A minibinder against segregation and condensation protein B

A methionine at the end of a helix, just ahead of a proline-rich loop, marks the site on the target, segregation and condensation protein B from Eubacteriales. All structures and outcomes here are computed rather than measured, with each effect judged by comparing predicted interfaces.

Target sequence: MEIKKLQGAIEAILFSSGDAVPLERIAEALELDRATAVRLMKSVMDSFNQSAKGIRIIQLENQYQMCSADEYGETVRRTLDLRRNAPLSQAAMEVLAVIAYQQPVTKAFVEQVRGVDSSGVISNLCEKGLVEERGRLDLPGRPLLYGTTPNFLRCMNLSSLNDLPPLPQSSPEDSEEEEDETAEKTL

Starting binder: SLTYEERKEEYKKRLKKKYKKVKRLVKKYGKESEEAKKAIYDYLSLLLEYNYLFGNDLEYEYF

Computed backbone of the complex, before any changes:
Amino acid sequence: MEIKKLQGAIEAILFSSGDAVPLERIAEALELDRATAVRLMKSVMDSFNQSAKGIRIIQLENQYQMCSADEYGETVRRTLDLRRNAPLSQAAMEVLAVIAYQQPVTKAFVEQVRGVDSSGVISNLCEKGLVEERGRLDLPGRPLLYGTTPNFLRCMNLSSLNDLPPLPQSSPEDSEEEEDETAEKTL
Amino acid sequence: SLTYEERKEEYKKRLKKKYKKVKRLVKKYGKESEEAKKAIYDYLSLLLEYNYLFGNDLEYEYF
Repeated sequence: MEIKKLQGAIEAILFSSGDAVPLERIAEALELDRATAVRLMKSVMDSFNQSAKGIRIIQLENQYQMCSADEYGETVRRTLDLRRNAPLSQAAMEVLAVIAYQQPVTKAFVEQVRGVDSSGVISNLCEKGLVEERGRLDLPGRPLLYGTTPNFLRCMNLSSLNDLPPLPQSSPEDSEEEEDETAEKTL
Repeated sequence: SLTYEERKEEYKKRLKKKYKKVKRLVKKYGKESEEAKKAIYDYLSLLLEYNYLFGNDLEYEYF
């Protein structure tokens, strides 16, 4: 009985938010410690997502969001006139890659890696909700730091940054150049 | 005029090609070389683009 009320509260919170909700906010609202909230959220997600209906609860790092099931994504986008695949420029994808793998980073770091001015691209990614400011370095000028958002994870179909492919340099079991077939299989 | 599935397969072919280039350059010049770093971010940006367009459905072993 008490668990049913907690589950209902969580569903109502996630439905009403429409965006990702931090675990800490859920724990505070329900007066739960963090460990209990983590277990509760796992239980609620497992139960809710078993319905095989059109709605899922997904986890994005330490945040949770109610969203449509992926299998209905095309229908949803078409109905709501959403452009899931609205083109990002190659410059935007390059900046995203640098930020995703090196975050938190300054604009200067991104520009150093790319060799070109990136301020406009970073600003555009912030407007699209894929990148966010993460505070400032304690250096002269106090430059802004940038990182990816929960929306970045959702758009890339990742549950956490740990799901990003590792940088190539890899394991002791890496193929040699002679094993081109193995390299093709890993993609 | 390519279909969704045809575009998806074309991206997979491009990804395989860039991955092989990364492995070759890392082995030949080292990960910290300018050549390897350029190839790595070229590959990673295409990989993120794939996920953005088609979802995260590539099967990976470690690189």

The binder has 63 residues, and every residue numbered higher belongs to the target, including that methionine, Met156. Each round mutates the incumbent, the best binder so far.

1. Isoleucine in place of Phe63 is predicted to be an affinity-neutral change. Either side chain at the binder's tip rests on target Pro165, which suggests that this contact needs no aromatic ring. The pose shifts and adds contacts elsewhere, to no net advantage, so the incumbent stays.

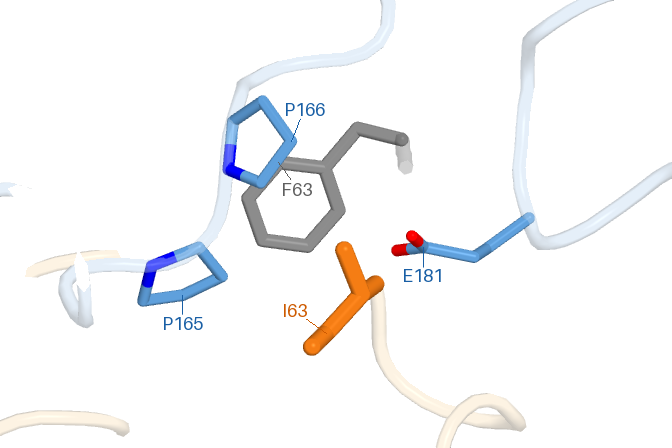
Isoleucine (orange) in place of Phe63 (gray) near target Pro165 and Pro166 (blue), with the old binder laid onto the new pose. In every panel, a dashed line is a polar contact in that particular model; the text goes by what most predictions agree on, which may be fewer bonds.

2. Phenylalanine in place of Lys31, with glutamate in place of Tyr52, is predicted to reduce affinity. Lys31 only grazes the target, whereas Tyr52, on helix 2, lies against Leu88 and Met156 and hydrogen-bonds to the backbone of Arg84 and Ala86. The variant cannot be placed reliably and is dropped. Losing the tyrosine is the likelier cause, but neither mutation is tested alone.

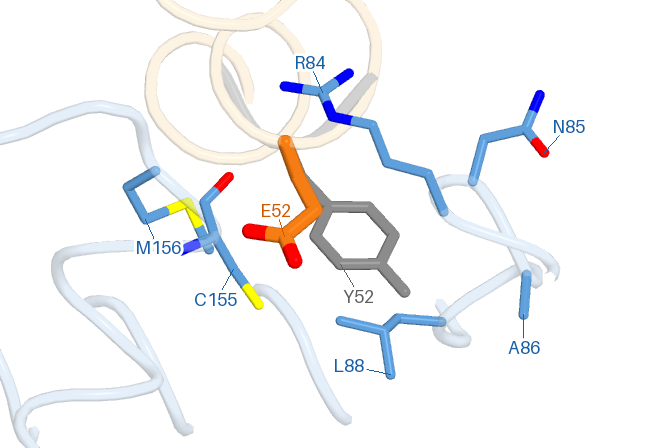
Glutamate in place of Tyr52, overlaid on the earlier pose near target Arg84, Ala86, Leu88 and Met156.

3. Glutamine in place of Leu48, with phenylalanine in place of Glu61, is expected to be highly detrimental to binding. Leu48 reaches from helix 2 into a nonpolar cluster of target Leu96, Ala97, Phe152 and Met156, while loop residue Glu61 has no lasting partner. No dependable pose emerges, plausibly because a polar amide suits that cluster poorly, though the paired change leaves this open.

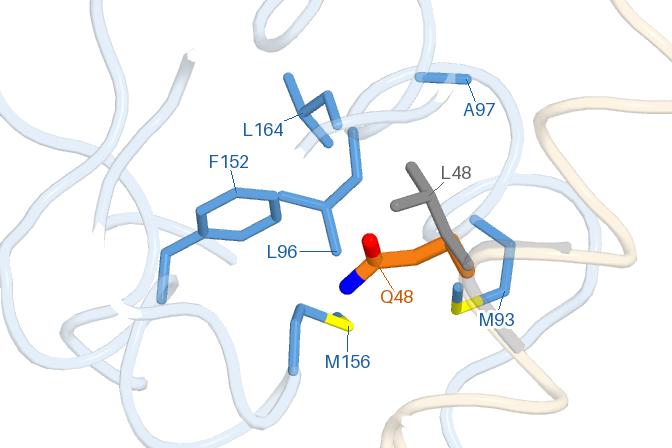
Glutamine in place of Leu48, overlaid on the earlier pose near target Leu96, Ala97, Phe152 and Met156.

4. Serine in place of Leu48 is modelled as a strongly affinity-reducing change. This mutation alone leaves the binder's position uncertain. Small and polar, serine presumably cannot fill the hydrophobic space that leucine occupies.

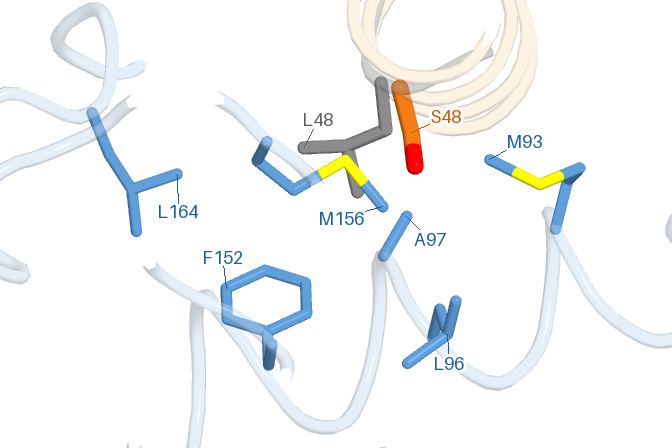
Serine in place of Leu48, overlaid on the earlier pose near target Leu96, Phe152 and Met156.

5. Phenylalanine in place of Tyr43 is predicted to preserve affinity. The pose shifts, this helix 2 position lets go of target Leu187, and binder Tyr60 meets Pro166. The contact with the target's terminus seems dispensable or readily offset. The incumbent keeps its tyrosine.

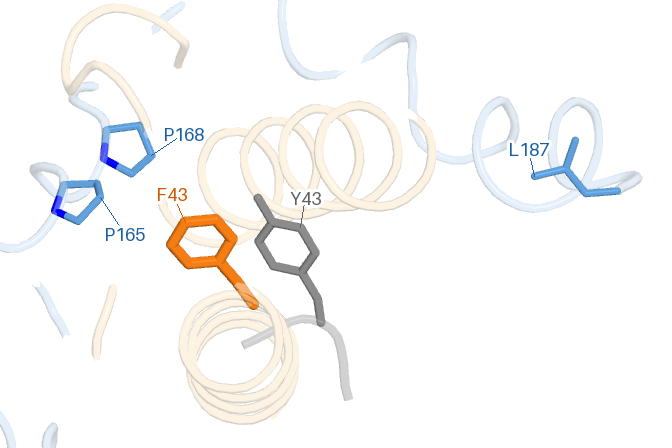
Phenylalanine in place of Tyr43, with target Pro165, Pro168 and Leu187.

6. Methionine in place of Val26 is expected to be highly beneficial for binding. Valine, on helix 1, has no consistent contact, but methionine lies along target Pro168, Gln169 and Ser170. In the shifted pose, binder Tyr19 meets Pro168, and Lys23 gains a hydrogen bond to the Gln169 backbone and a salt bridge to Asp174. The longer, flexible side chain appears to help helix 1 engage the target's loop. This variant becomes the incumbent.

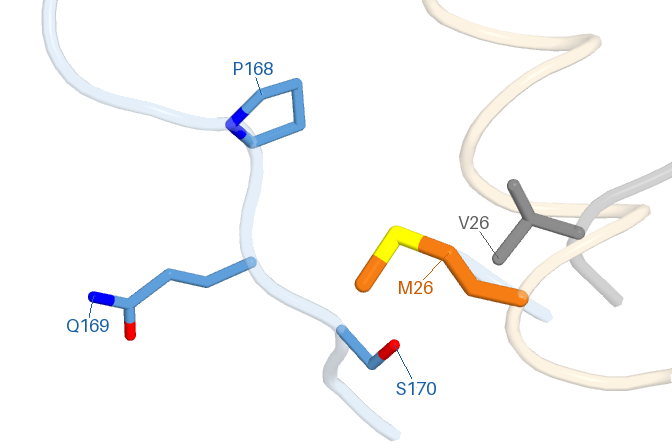
Methionine in place of Val26, with target Pro168, Gln169 and Ser170.

7. Valine in place of Leu47 is computed to be an affinity-enhancing change. Both residues on helix 2 touch target Pro165, so the contacts do not explain the gain, although the shorter side chain may fit the ring more comfortably. Val47 is carried forward.

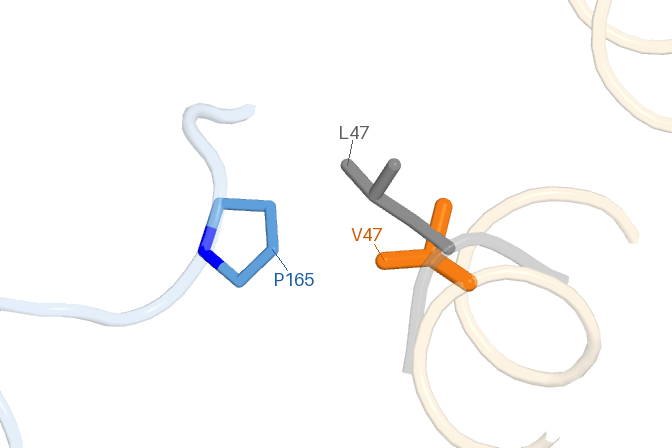
Valine in place of Leu47, with target Pro165.

8. Glutamine in place of Asn56 is predicted to lower affinity. This binder loop position keeps target Leu158 but loses Asn157, and binder Asn51 gives up its hydrogen bonds to the Met156 backbone and to Asn157. An extra methylene seems enough to disturb the local polar geometry, and Asn56 stays.

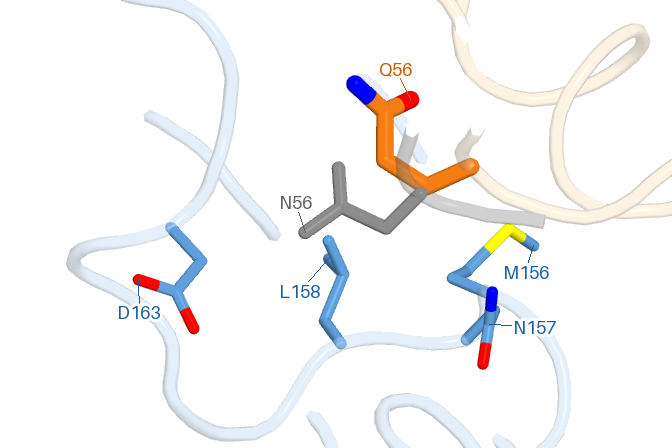
Glutamine in place of Asn56, with target Met156, Asn157 and Leu158.

9. Glutamine in place of Tyr19 is expected to be detrimental to binding. The helix 1 tyrosine rests on target Pro168, whereas glutamine finds no stable partner. Aromatic rings pair well with proline, and a new contact between binder Ile40 and Pro168 apparently fails to compensate. Tyr19 is retained.

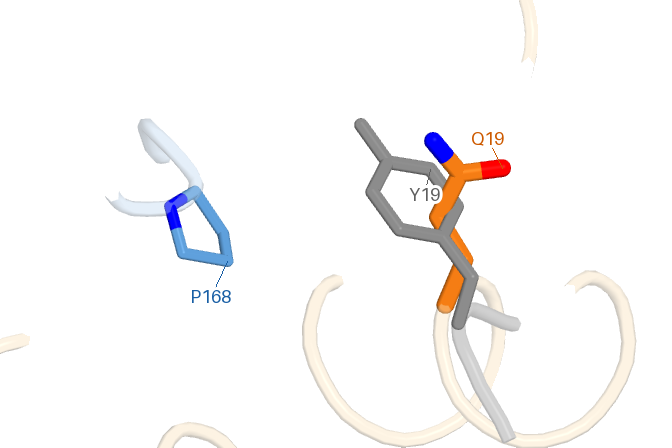
Glutamine in place of Tyr19, with target Pro168.

10. Methionine in place of Tyr41, with isoleucine in place of Tyr43, is modelled as a strongly affinity-reducing change. Tyr41, on helix 2, covers target Ala97, Val98 and Val113 and hydrogen-bonds to Gln102, but methionine keeps only Val98. Position 43 touches Pro168 either way. The contacts thus point to position 41, without isolating it, and neither mutation is kept.

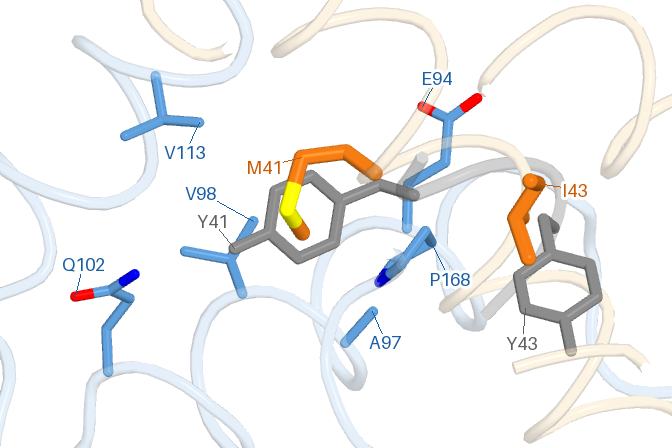
Methionine in place of Tyr41 and isoleucine in place of Tyr43, with target Ala97, Val98, Gln102, Val113 and Pro168.

11. Leucine in place of Gly55 is predicted to weaken affinity. This loop position trades a glancing contact with target Asn157 for one with Asp70. Binder Tyr52 gains Asn85, but Asn51 loses its hydrogen bond to the Met156 backbone. Glycine, which stays, may permit a loop shape that leucine resists.

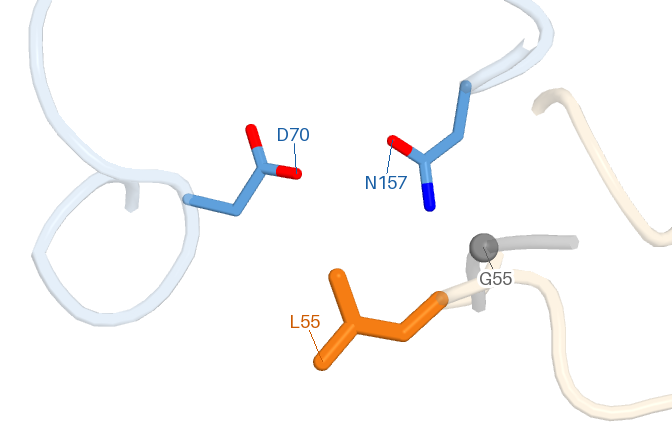
Leucine in place of Gly55, with target Asp70 and Asn157.

12. Glutamine in place of Leu48, now alone, is expected to be severely detrimental to binding. The fit against the target's nonpolar cluster gives way to an unreliable pose. Glutamine is close to leucine in size, so bulk without hydrophobicity appears insufficient.

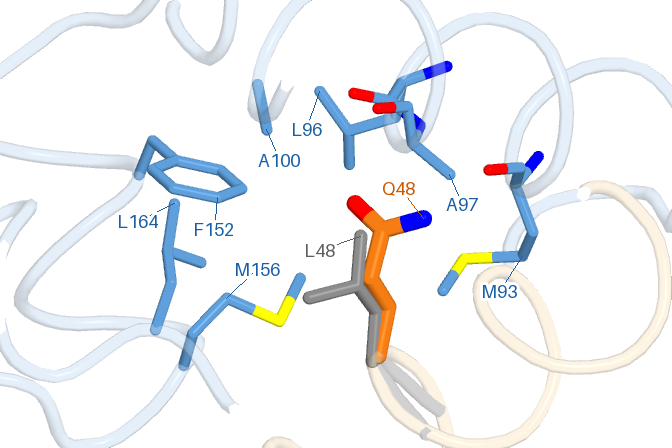
Glutamine in place of Leu48, overlaid on the earlier pose near target Leu96, Ala97, Ala100, Phe152 and Met156.

13. Methionine in place of Asn56 is computed to be a sharply affinity-reducing change. The side chain leaves target Asn157 and Leu158 for Pro165, and binder Asn51 again loses its bond to the Met156 backbone. As in round 8, a longer residue seems to unsettle this corner, and the incumbent stands.

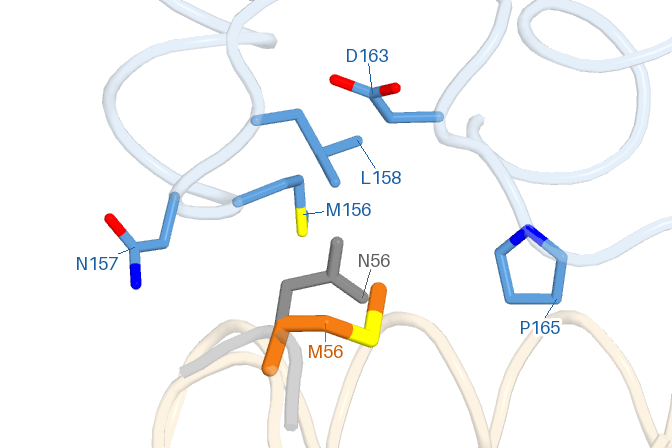
Methionine in place of Asn56, with target Met156, Asn157, Leu158 and Pro165.

14. Glutamate in place of Leu48 is predicted to reduce affinity greatly. No trustworthy complex results. Burying a carboxylate beside target Leu96 and Phe152 would be costly, and the result agrees with the hydrophobic requirement inferred from serine and glutamine. Leu48 remains.

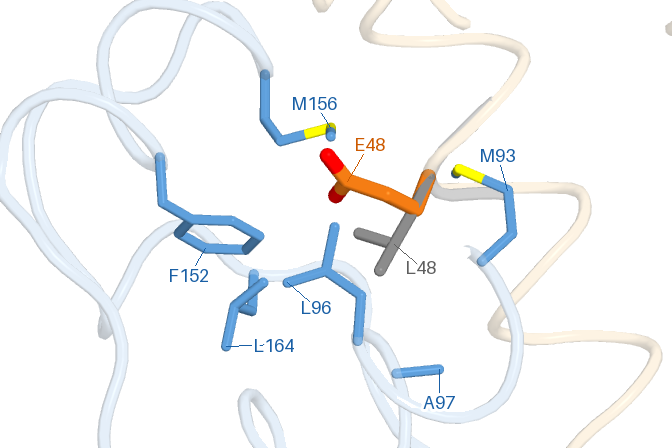
Glutamate in place of Leu48, overlaid on the earlier pose near target Leu96, Phe152 and Met156.

15. Lysine in place of Glu9, with phenylalanine in place of Leu44, is expected to be detrimental to binding. Position 9, on helix 1, has no regular partner in either form. On helix 2, phenylalanine keeps leucine's contact with target Tyr101 and adds Pro166 and Leu167. Other contacts form too, but binder Met26 loses Gln169 and Tyr52 loses Cys155. Crowding by the ring or the charge reversal could be responsible, and both mutations are set aside.

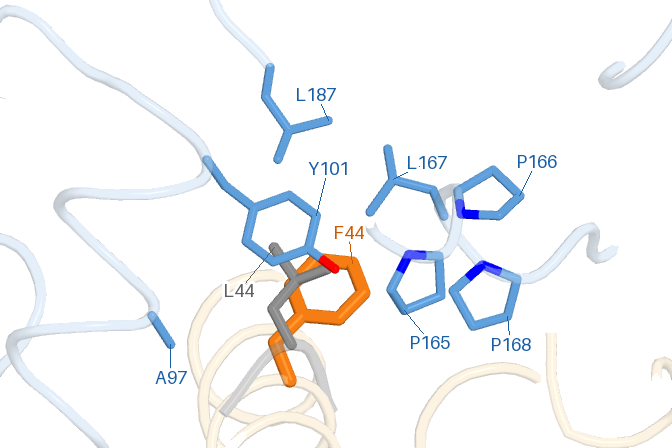
Phenylalanine in place of Leu44, with target Tyr101, Pro166 and Leu167.

16. Serine in place of Asp42, with glycine in place of Ser45, is predicted to be an affinity-enhancing change. Both sit on helix 2. Asp42 brushes target Gln90, and serine also skims Glu94. Ser45 presses on Met93 and Glu94, whereas glycine only lightly meets these and Ala97. Removing a negative charge near Glu94 may help, as may the extra room, but the effects cannot be separated. Both mutations are kept.

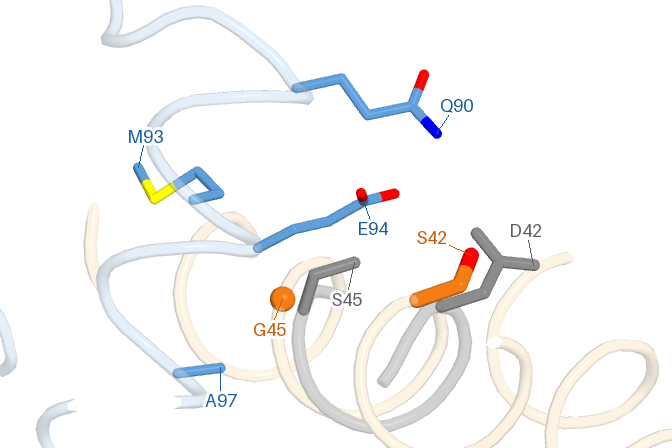
Serine in place of Asp42 and glycine in place of Ser45, with target Gln90, Met93, Glu94 and Ala97.

The best design overall is that of round 16, carrying Met26, Ser42, Gly45 and Val47. Its interface is modelled with confidence, and its predicted binding is far better than that of the start.

Final binder: SLTYEERKEEYKKRLKKKYKKVKRLMKKYGKESEEAKKAIYSYLGLVLEYNYLFGNDLEYEYF

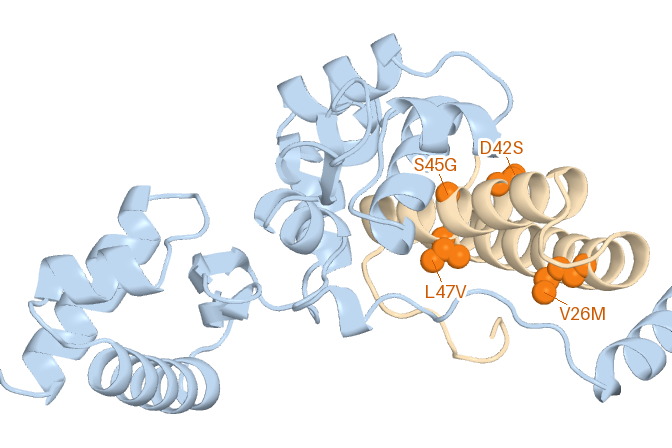
The final complex, with the target pale blue, the binder pale orange and the side chains that differ from the start as orange spheres.

For this target, the predictions favor a hydrophobic face on binder helix 2. Leu48 fills the cluster around target Phe152 and Met156, Tyr41 combines nonpolar contact with a hydrogen bond to Gln102, Leu44 meets Tyr101, and Tyr52 lies against Met156. Of these, only Leu48 is tested alone. Compact residues are favored nearby: valine at 47, and serine at 42 together with glycine at 45. On helix 1, the predictions favor an aromatic ring at 19 and the long reach of methionine at 26, both against target Pro168.

They disfavor polar or charged residues at 48, glutamine at 19, and larger replacements for Gly55 or Asn56, which cost binder Asn51 its hydrogen bond to the target's backbone. Positions 43 and 63 appear to tolerate the conservative nonpolar substitutions tried singly there.